The target is a thioredoxin-like fold domain-containing protein from Clostridia.

Target sequence, possibly a single domain of the protein: MNIKVLGSGCMKCNKLEELVKEVVGEMGVDAKIEKITDIKEIAKTGILMTPGLVIDNEVKASGKLPSKAEVTQMITSVLAK

Starting nanobody, numbered sequentially along the chain: QVQLQESGGGLVQAGGSLRLSCAASGTSIRIYNAGWYRQAPGKEREFVAAIFSSGVISYADSVKGRFTISRDNAKNTVYLQMNSLKPEDTAVYYCAVARYDEDDGEPLLYWGQGTQVTVSS

Here is the predicted structure of the unmutated complex.
Amino acid sequence: MNIKVLGSGCMKCNKLEELVKEVVGEMGVDAKIEKITDIKEIAKTGILMTPGLVIDNEVKASGKLPSKAEVTQMITSVLAK
Amino acid sequence: QVQLQESGGGLVQAGGSLRLSCAASGTSIRIYNAGWYRQAPGKEREFVAAIFSSGVISYADSVKGRFTISRDNAKNTVYLQMNSLKPEDTAVYYCAVARYDEDDGEPLLYWGQGTQVTVSS
Repeated sequence: MNIKVLGSGCMKCNKLEELVKEVVGEMGVDAKIEKITDIKEIAKTGILMTPGLVIDNEVKASGKLPSKAEVTQMITSVLAK
Repeated sequence: QVQLQESGGGLVQAGGSLRLSCAASGTSIRIYNAGWYRQAPGKEREFVAAIFSSGVISYADSVKGRFTISRDNAKNTVYLQMNSLKPEDTAVYYCAVARYDEDDGEPLLYWGQGTQVTVSS
């Protein structure tokens, strides 16, 4: 599982990264978590607002900080594939 | 109050061209990221093109080489030049502007109401 947190070091972006790490650890999922701050890389995803959350190349959130429950659901949904 | 008004849509033959405009009021678009998105009936809205306040530009693979996004800050307008149009480009096209949230404050995202583009074979 490849998880990308998109944002240029903003407070919400840092909180999202920490939240993703917490959920992955609690679920025991083997995931690679990357923080993407380069504007060119962010633009390639097609989002206009940070923070962004991309799981296995699918945009899951843009412009808001999802709740812990929402992140858990997003990861669970990807695992159920 | 930020408002976006799209224009330039219509019916065009395959291989033809259209230029979409998105005129903004209530703010200067210079500090916003801007983008074009489209939605065909029964499909999810999809990314077409973006131009960031930094000047960085991105396109969806399906439109690269055919579409060009630009902005004119003096006219407070974002453009999408669409060339070599295909029937698959038929959709409602939406303009959006968003401000990059640096540390606090509410995210700012505004959408236009959409303009229909229909490409006939």

Every structure and every change in binding described here comes from prediction, not from measurement.

## Candidate 1: P107F

In the nanobody's CDR3, P107 rests against the target's M49. How does phenylalanine fare in its place?

The predicted effect is negative, and the starting design remains the parent. No reliable binding pose emerges, so the cause is uncertain. A purely nonpolar ring may be a poor match for a site that also includes the target's polar T50.

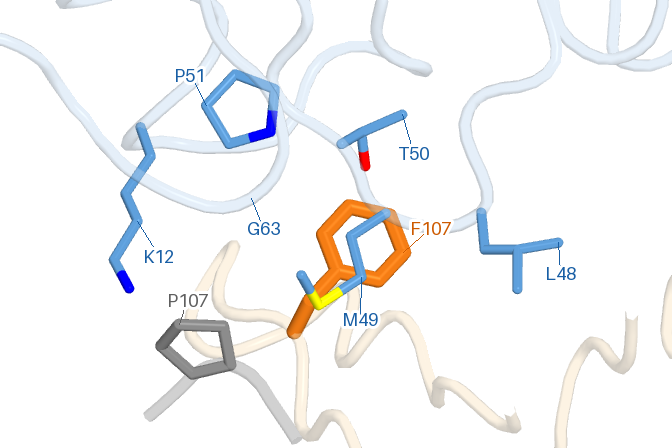
P107F is overlaid on the parent's pose near target L48, M49, T50 and G63, with the old side chain gray, the new one orange and target residues blue. Here and below, any dashes link polar atoms that lie close in one sampled model; only those that persist from model to model count as bonds in the text.

## Candidate 2: S54D

S54 in CDR2 only grazes the target's I39. What happens if it becomes aspartate?

The substitution is predicted to be deleterious and is dropped. The candidate has no dependable pose to inspect. A negative charge may be unwelcome at this edge of the interface, but the contacts do not establish that.

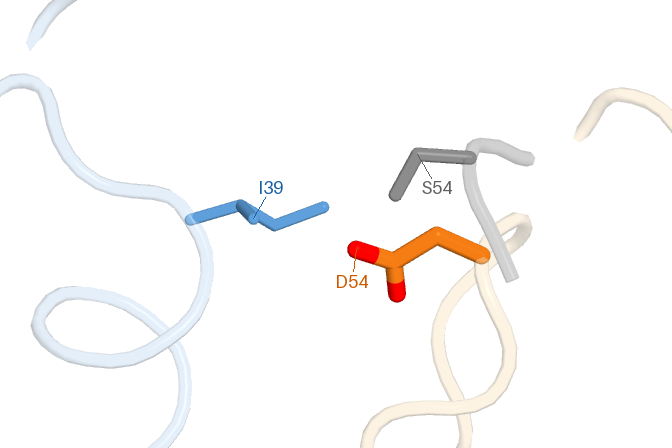
S54D is shown beside target I39.

## Candidate 3: S58A

S58, also in CDR2, lightly brushes the target's helical residues A43 and K44. What does removing its hydroxyl do?

The result is a predicted gain, and this candidate becomes the parent. A58 packs against both residues, probably because a methyl group suits target A43 and the hydrocarbon stem of K44 better than a hydroxyl does. The gain comes even though nanobody E44 now lies near the target's like-charged E58.

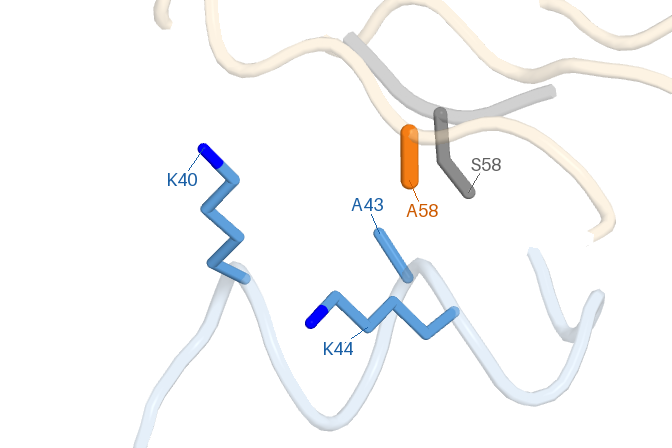
S58A is shown with target K40, A43 and K44.

## Candidate 4: Y100F

The CDR3 residue Y100 lies against the target's T50. How does the same ring do without its hydroxyl?

This is predicted to destabilize the complex, so Y100 stays. F100 sits against target M49 and G63 instead of T50, and the like-charge pairing of nanobody E44 with target E58 disappears without making up for the loss. A polar tip may help this side chain settle near T50.

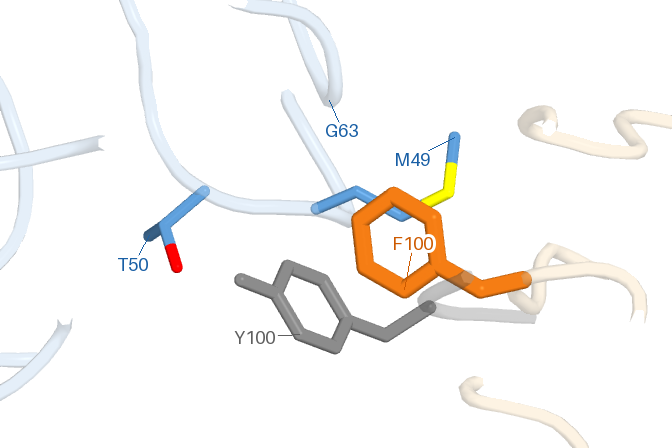
Y100F is shown near target M49, T50 and G63, with the parent overlaid on the candidate's pose.

## Candidate 5: A50F + L108I

A50 in CDR2 makes only glancing contact with the target's L48, as does L108 in CDR3 with the target's M49. What follows from putting a ring at the first position and an isomer at the second?

A large loss is predicted, and neither substitution is kept. No trustworthy pose is found. A rigid phenyl ring may not fit at position 50, or isoleucine's branching near the backbone may disturb CDR3; this pair cannot separate the two.

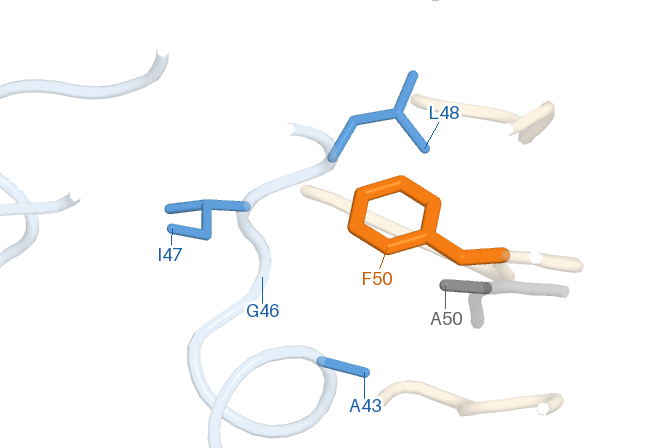
A50F is shown with target A43, G46, I47 and L48.

## Candidate 6: A34P

A34 in CDR1 has marginal contact with the target's L48. What is the effect of proline here?

The predicted effect is strongly negative, with no credible pose, and the parent is unchanged. Proline restricts the backbone and lacks an amide hydrogen. It could therefore distort the neighboring N33, through which the nanobody hydrogen-bonds to the backbone of target L48.

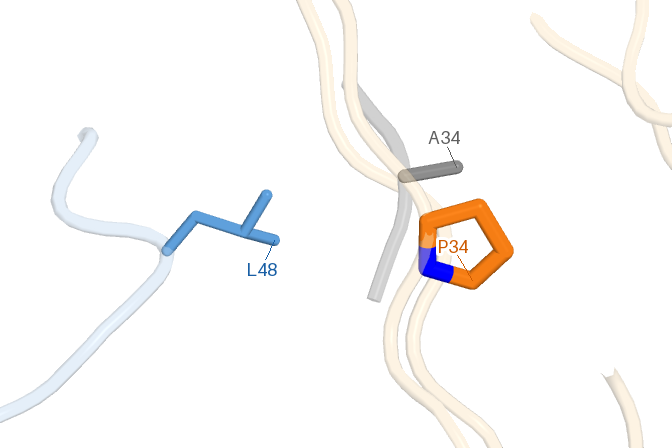
A34P is shown beside target L48.

## Candidate 7: F52Y

The ring of F52 in CDR2 packs against the target's I39, A43 and L48. What does an added hydroxyl change?

It is predicted to stabilize the complex, and Y52 joins A58 in the new parent. Tyrosine preserves the packing and adds a hydrogen bond to the backbone of target I47. The likely advantage is that the ring still covers the hydrophobic patch while its tip reaches a polar partner.

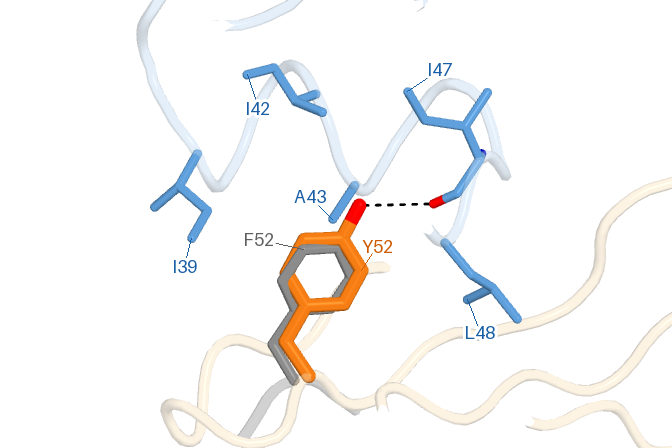
F52Y is shown with target I39, I42, A43, I47 and L48.

## Candidate 8: P107Y

The parent still has P107 against the target's M49. How does tyrosine compare?

Tyrosine is predicted to be beneficial and is carried forward. Y107 keeps the M49 packing and hydrogen-bonds to target T50, while nanobody Y100 gives up a hydrogen bond to the T50 backbone. Since phenylalanine brought a predicted loss here, the hydroxyl is the probable difference, although the two rings were tried in different parents.

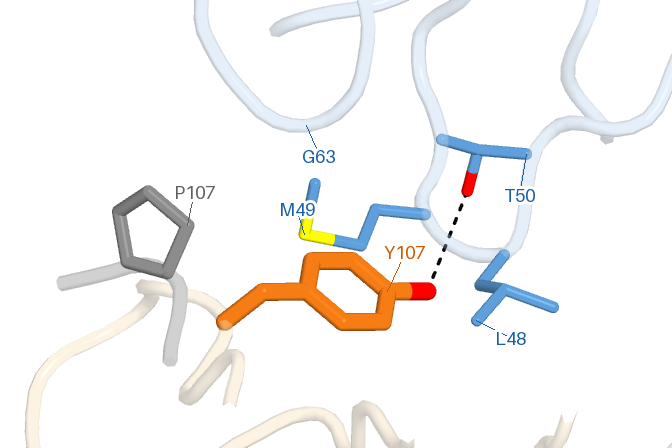
P107Y is shown with target L48, M49, T50 and G63.

## Candidate 9: Y52V

Y52 covers the target's I39, A43 and L48 and bonds to its I47 backbone. What happens with valine instead?

Valine is predicted to be strongly deleterious, so Y52 is retained. The candidate yields no reliable pose. This short side chain is probably unable to span the patch that the ring covers, and it has no hydroxyl to offer.

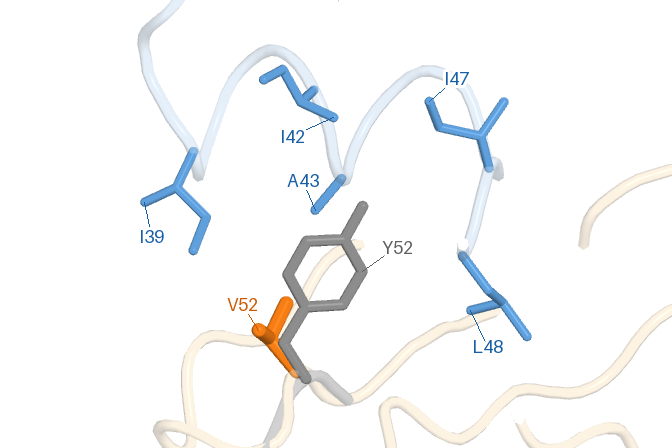
Y52V is overlaid on the parent's pose near target I39, I42, A43, I47 and L48.

## Candidate 10: S54R

S54 still just skims the target's I39. What does a long, positively charged side chain do here?

The substitution is predicted to be neutral, and the parent keeps serine. R54 forms no lasting contact with the target and may simply point into solvent. The contacts do not explain why arginine is tolerated where aspartate was not.

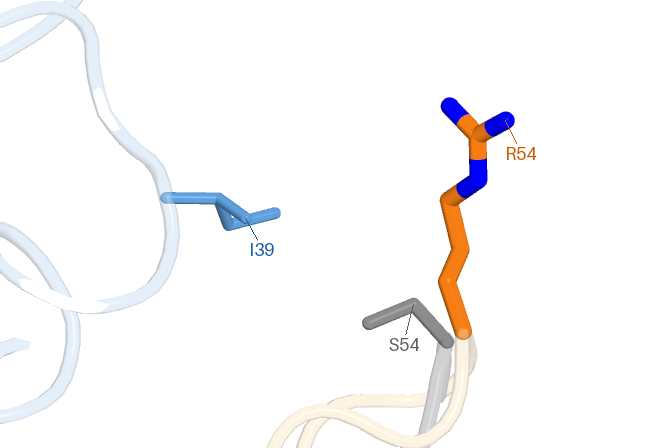
S54R is shown beside target I39.

## Candidate 11: A98L

A98 in CDR3 sits against the target's L48 and M49. How does a larger hydrophobic residue fare?

The outcome is a large predicted loss, and A98 stays. No convincing pose remains. Alanine already reaches both target residues, so leucine's extra bulk probably holds them away from the rest of the nanobody.

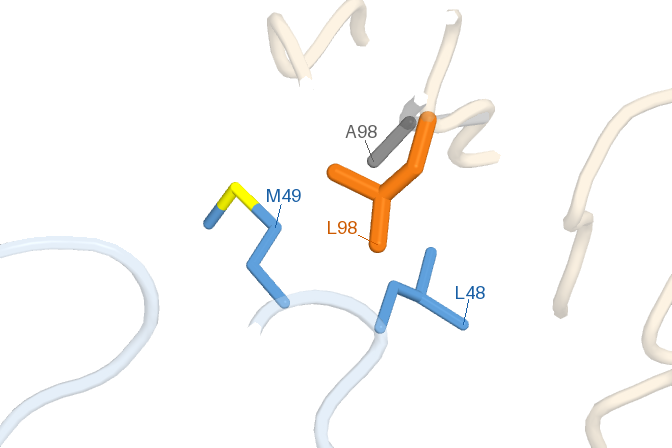
A98L is overlaid on the parent's pose near target L48 and M49.

## Candidate 12: A58P

A58 packs against the target's A43 and K44. What about proline, another compact, nonpolar residue?

Proline is predicted to destabilize the complex severely and is discarded. Without a dependable pose the reason is conjecture, but this position normally lies in a nanobody β-strand, whose shape and hydrogen bonding proline tends to disrupt.

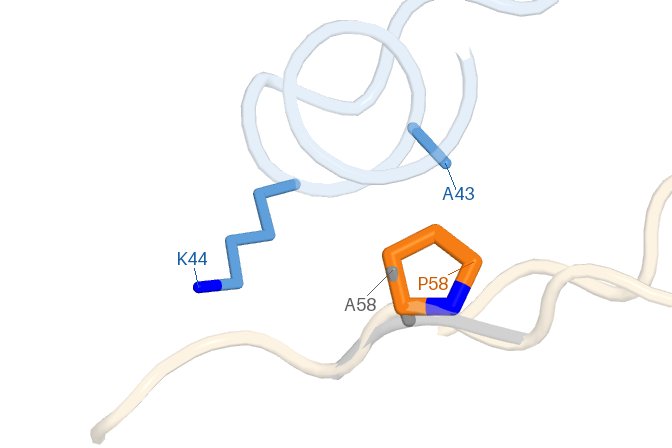
A58P is overlaid on the parent's pose near target A43 and K44.

## Candidate 13: Y52L + A58S

Y52 contacts the target's I39, A43, I47 and L48, while A58 meets its A43 and K44. What results from leucine at the first position and a return to serine at the second?

Together they have a strongly negative predicted effect, and the parent stands. No pose can be assigned with confidence. Leucine lacks the flat ring and hydroxyl of tyrosine, and serine reverses an earlier predicted gain. Both may contribute, in unknown proportion.

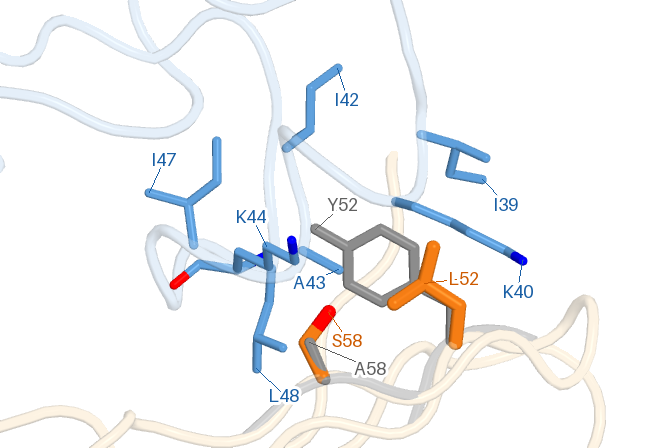
Y52L + A58S is overlaid on the parent's pose near target I39, A43, K44, I47 and L48.

## Candidate 14: G35E

G35 in CDR1 is only just in contact with the target's L48. What happens when it becomes glutamate?

The predicted loss is large, no reliable pose is found, and G35 is kept. Glycine may leave room that target L48 needs. Glutamate would both occupy that room and place a charge against a hydrophobic side chain.

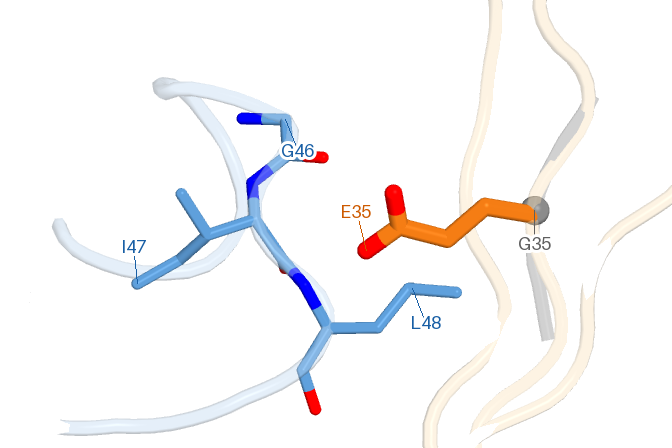
G35E is overlaid on the parent's pose near target G46, I47 and L48.

## Candidate 15: Y52K

Y52 lies across the target's I39, A43 and L48, with a hydrogen bond to the I47 backbone. How does lysine, also long and polar at its tip, compare?

Lysine is predicted to be highly deleterious and is not adopted. The nanobody takes a different pose, in which K52 bonds to the backbone of target K44 and packs against T45 and G46. A flexible, charged chain apparently cannot replace the ring that holds the original arrangement.

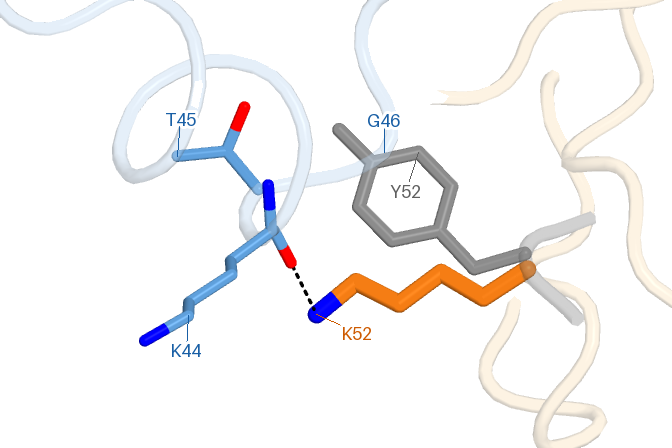
Y52K is shown near target K44, T45 and G46, with the parent overlaid on the candidate's pose.

## Candidate 16: G35T

G35 has only its faint contact with the target's L48. What does the small, uncharged threonine do here?

The predicted effect is again strongly negative, so glycine remains. T35 does pack against L48, and nanobody Y107 gains a hydrogen bond to the target's T50 backbone, but nanobody N33 and Y52 both lose their packing on L48. Even a modest side chain seems to displace this leucine, which fits a steric explanation for glutamate too.

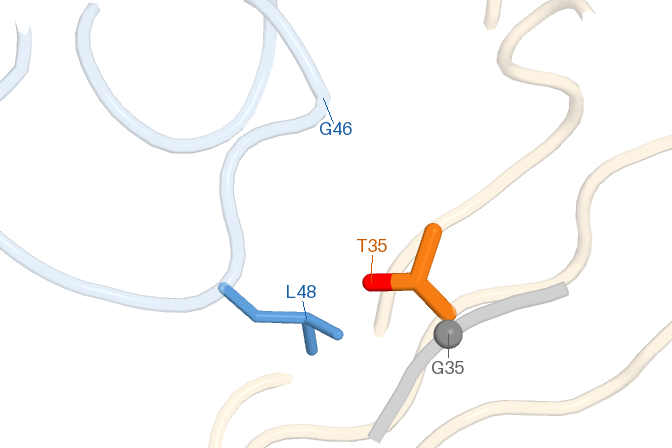
G35T is shown with target G46 and L48.

## Candidate 17: A50L + D101N

A50 scarcely reaches the target's L48, and D101 in CDR3 has no persistent target contact. What comes of enlarging the first and neutralizing the second?

The pair is predicted to be beneficial, and both substitutions enter the parent. L50 packs against target A43, G46 and L48, while N101 still has no stable partner on the target. Nanobody Y107 adds a bond to the target's T50 backbone, although Y52 loses its packing on target L48 and A58 its packing on target K44.

Leucine plausibly fills a gap, adapting to it better than phenylalanine could. However, neither residue was tried alone at position 50, and the charge removed by D101N may matter too.

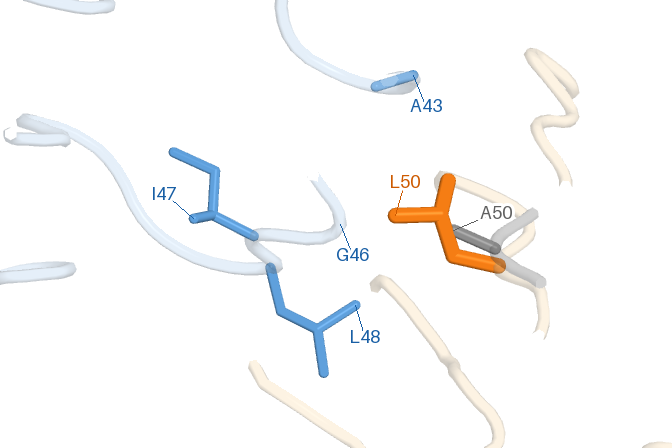
A50L is shown with target A43, G46, I47 and L48.

## Candidate 18: S53A + Y100R

In this parent, neither S53 in CDR2 nor Y100 in CDR3 touches the target consistently. What do alanine and arginine change?

The predicted effect is neutral, and neither is carried forward. A53 makes no lasting contact. R100 hydrogen-bonds to the backbones of target T50 and G63 but brings its positive charge near target K12.

Elsewhere, nanobody Y52 regains target L48, and Y107 picks up target S62 and K64. Against that, nanobody V56 loses target K40, A98 loses target M49, and the G105 backbone loses its bond to target K12. These changes appear to cancel out.

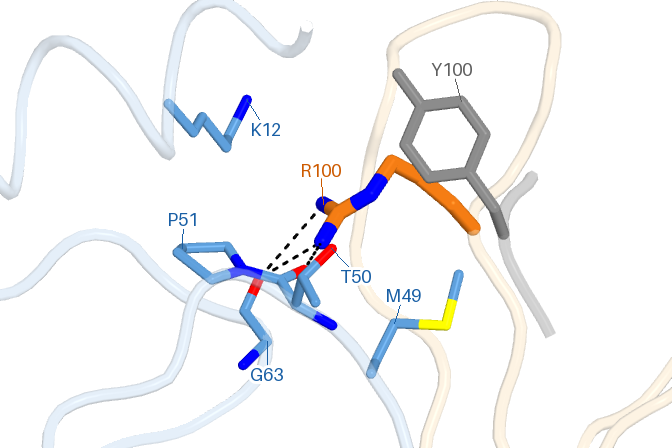
Y100R is shown with target K12, M49, T50, P51 and G63.

## The resulting design

The best design overall is candidate 17, which carries A50L + F52Y + S58A + D101N + P107Y. It shows a large predicted gain over the starting nanobody, and its interface is modelled with confidence.

Its sequence is: QVQLQESGGGLVQAGGSLRLSCAASGTSIRIYNAGWYRQAPGKEREFVALIYSSGVIAYADSVKGRFTISRDNAKNTVYLQMNSLKPEDTAVYYCAVARYNEDDGEYLLYWGQGTQVTVSS

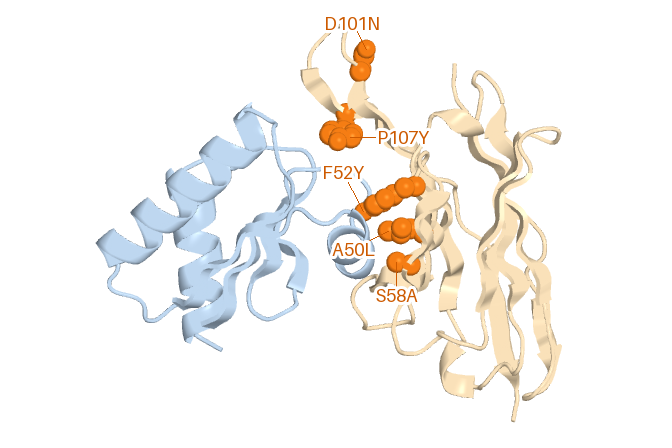
The whole final complex is shown with the target pale blue, the nanobody pale orange and the side chains that differ from the start as orange spheres.

## What the predictions favor

The predictions favor a close hydrophobic fit around the target's G46–T50 loop and the helix before it, with hydrogen bonds to the loop's exposed backbone. Target L48 is central, surrounded by nanobody N33, Y37, L50 and A98. Of these, N33 bonds to the target backbone at L48 and Y37 at G46, where nanobody F47 also packs. The nanobody's A98, Y107 and L109 enclose target M49, and its E106 side chain and G105 backbone engage target K12.

Tyrosine is favored at nanobody positions 52 and 107, where it combines packing with hydrogen bonding. Y52 covers target I39 and A43 and reaches the I47 backbone, while Y107 lies against target M49 and G63 and bonds to T50. Along the target helix, V56 meets I39 and K40, and a small, nonpolar alanine at 58 suits A43. Leucine at 50 appears to fit, with the caveat that it arrived together with D101N.

The predictions disfavor added bulk at nanobody G35 and A98, proline at 34 or 58, loss of the aromatic ring at 52, phenylalanine at 100 or 107, and aspartate at 54. New contacts count for little when they displace existing ones, particularly around target L48.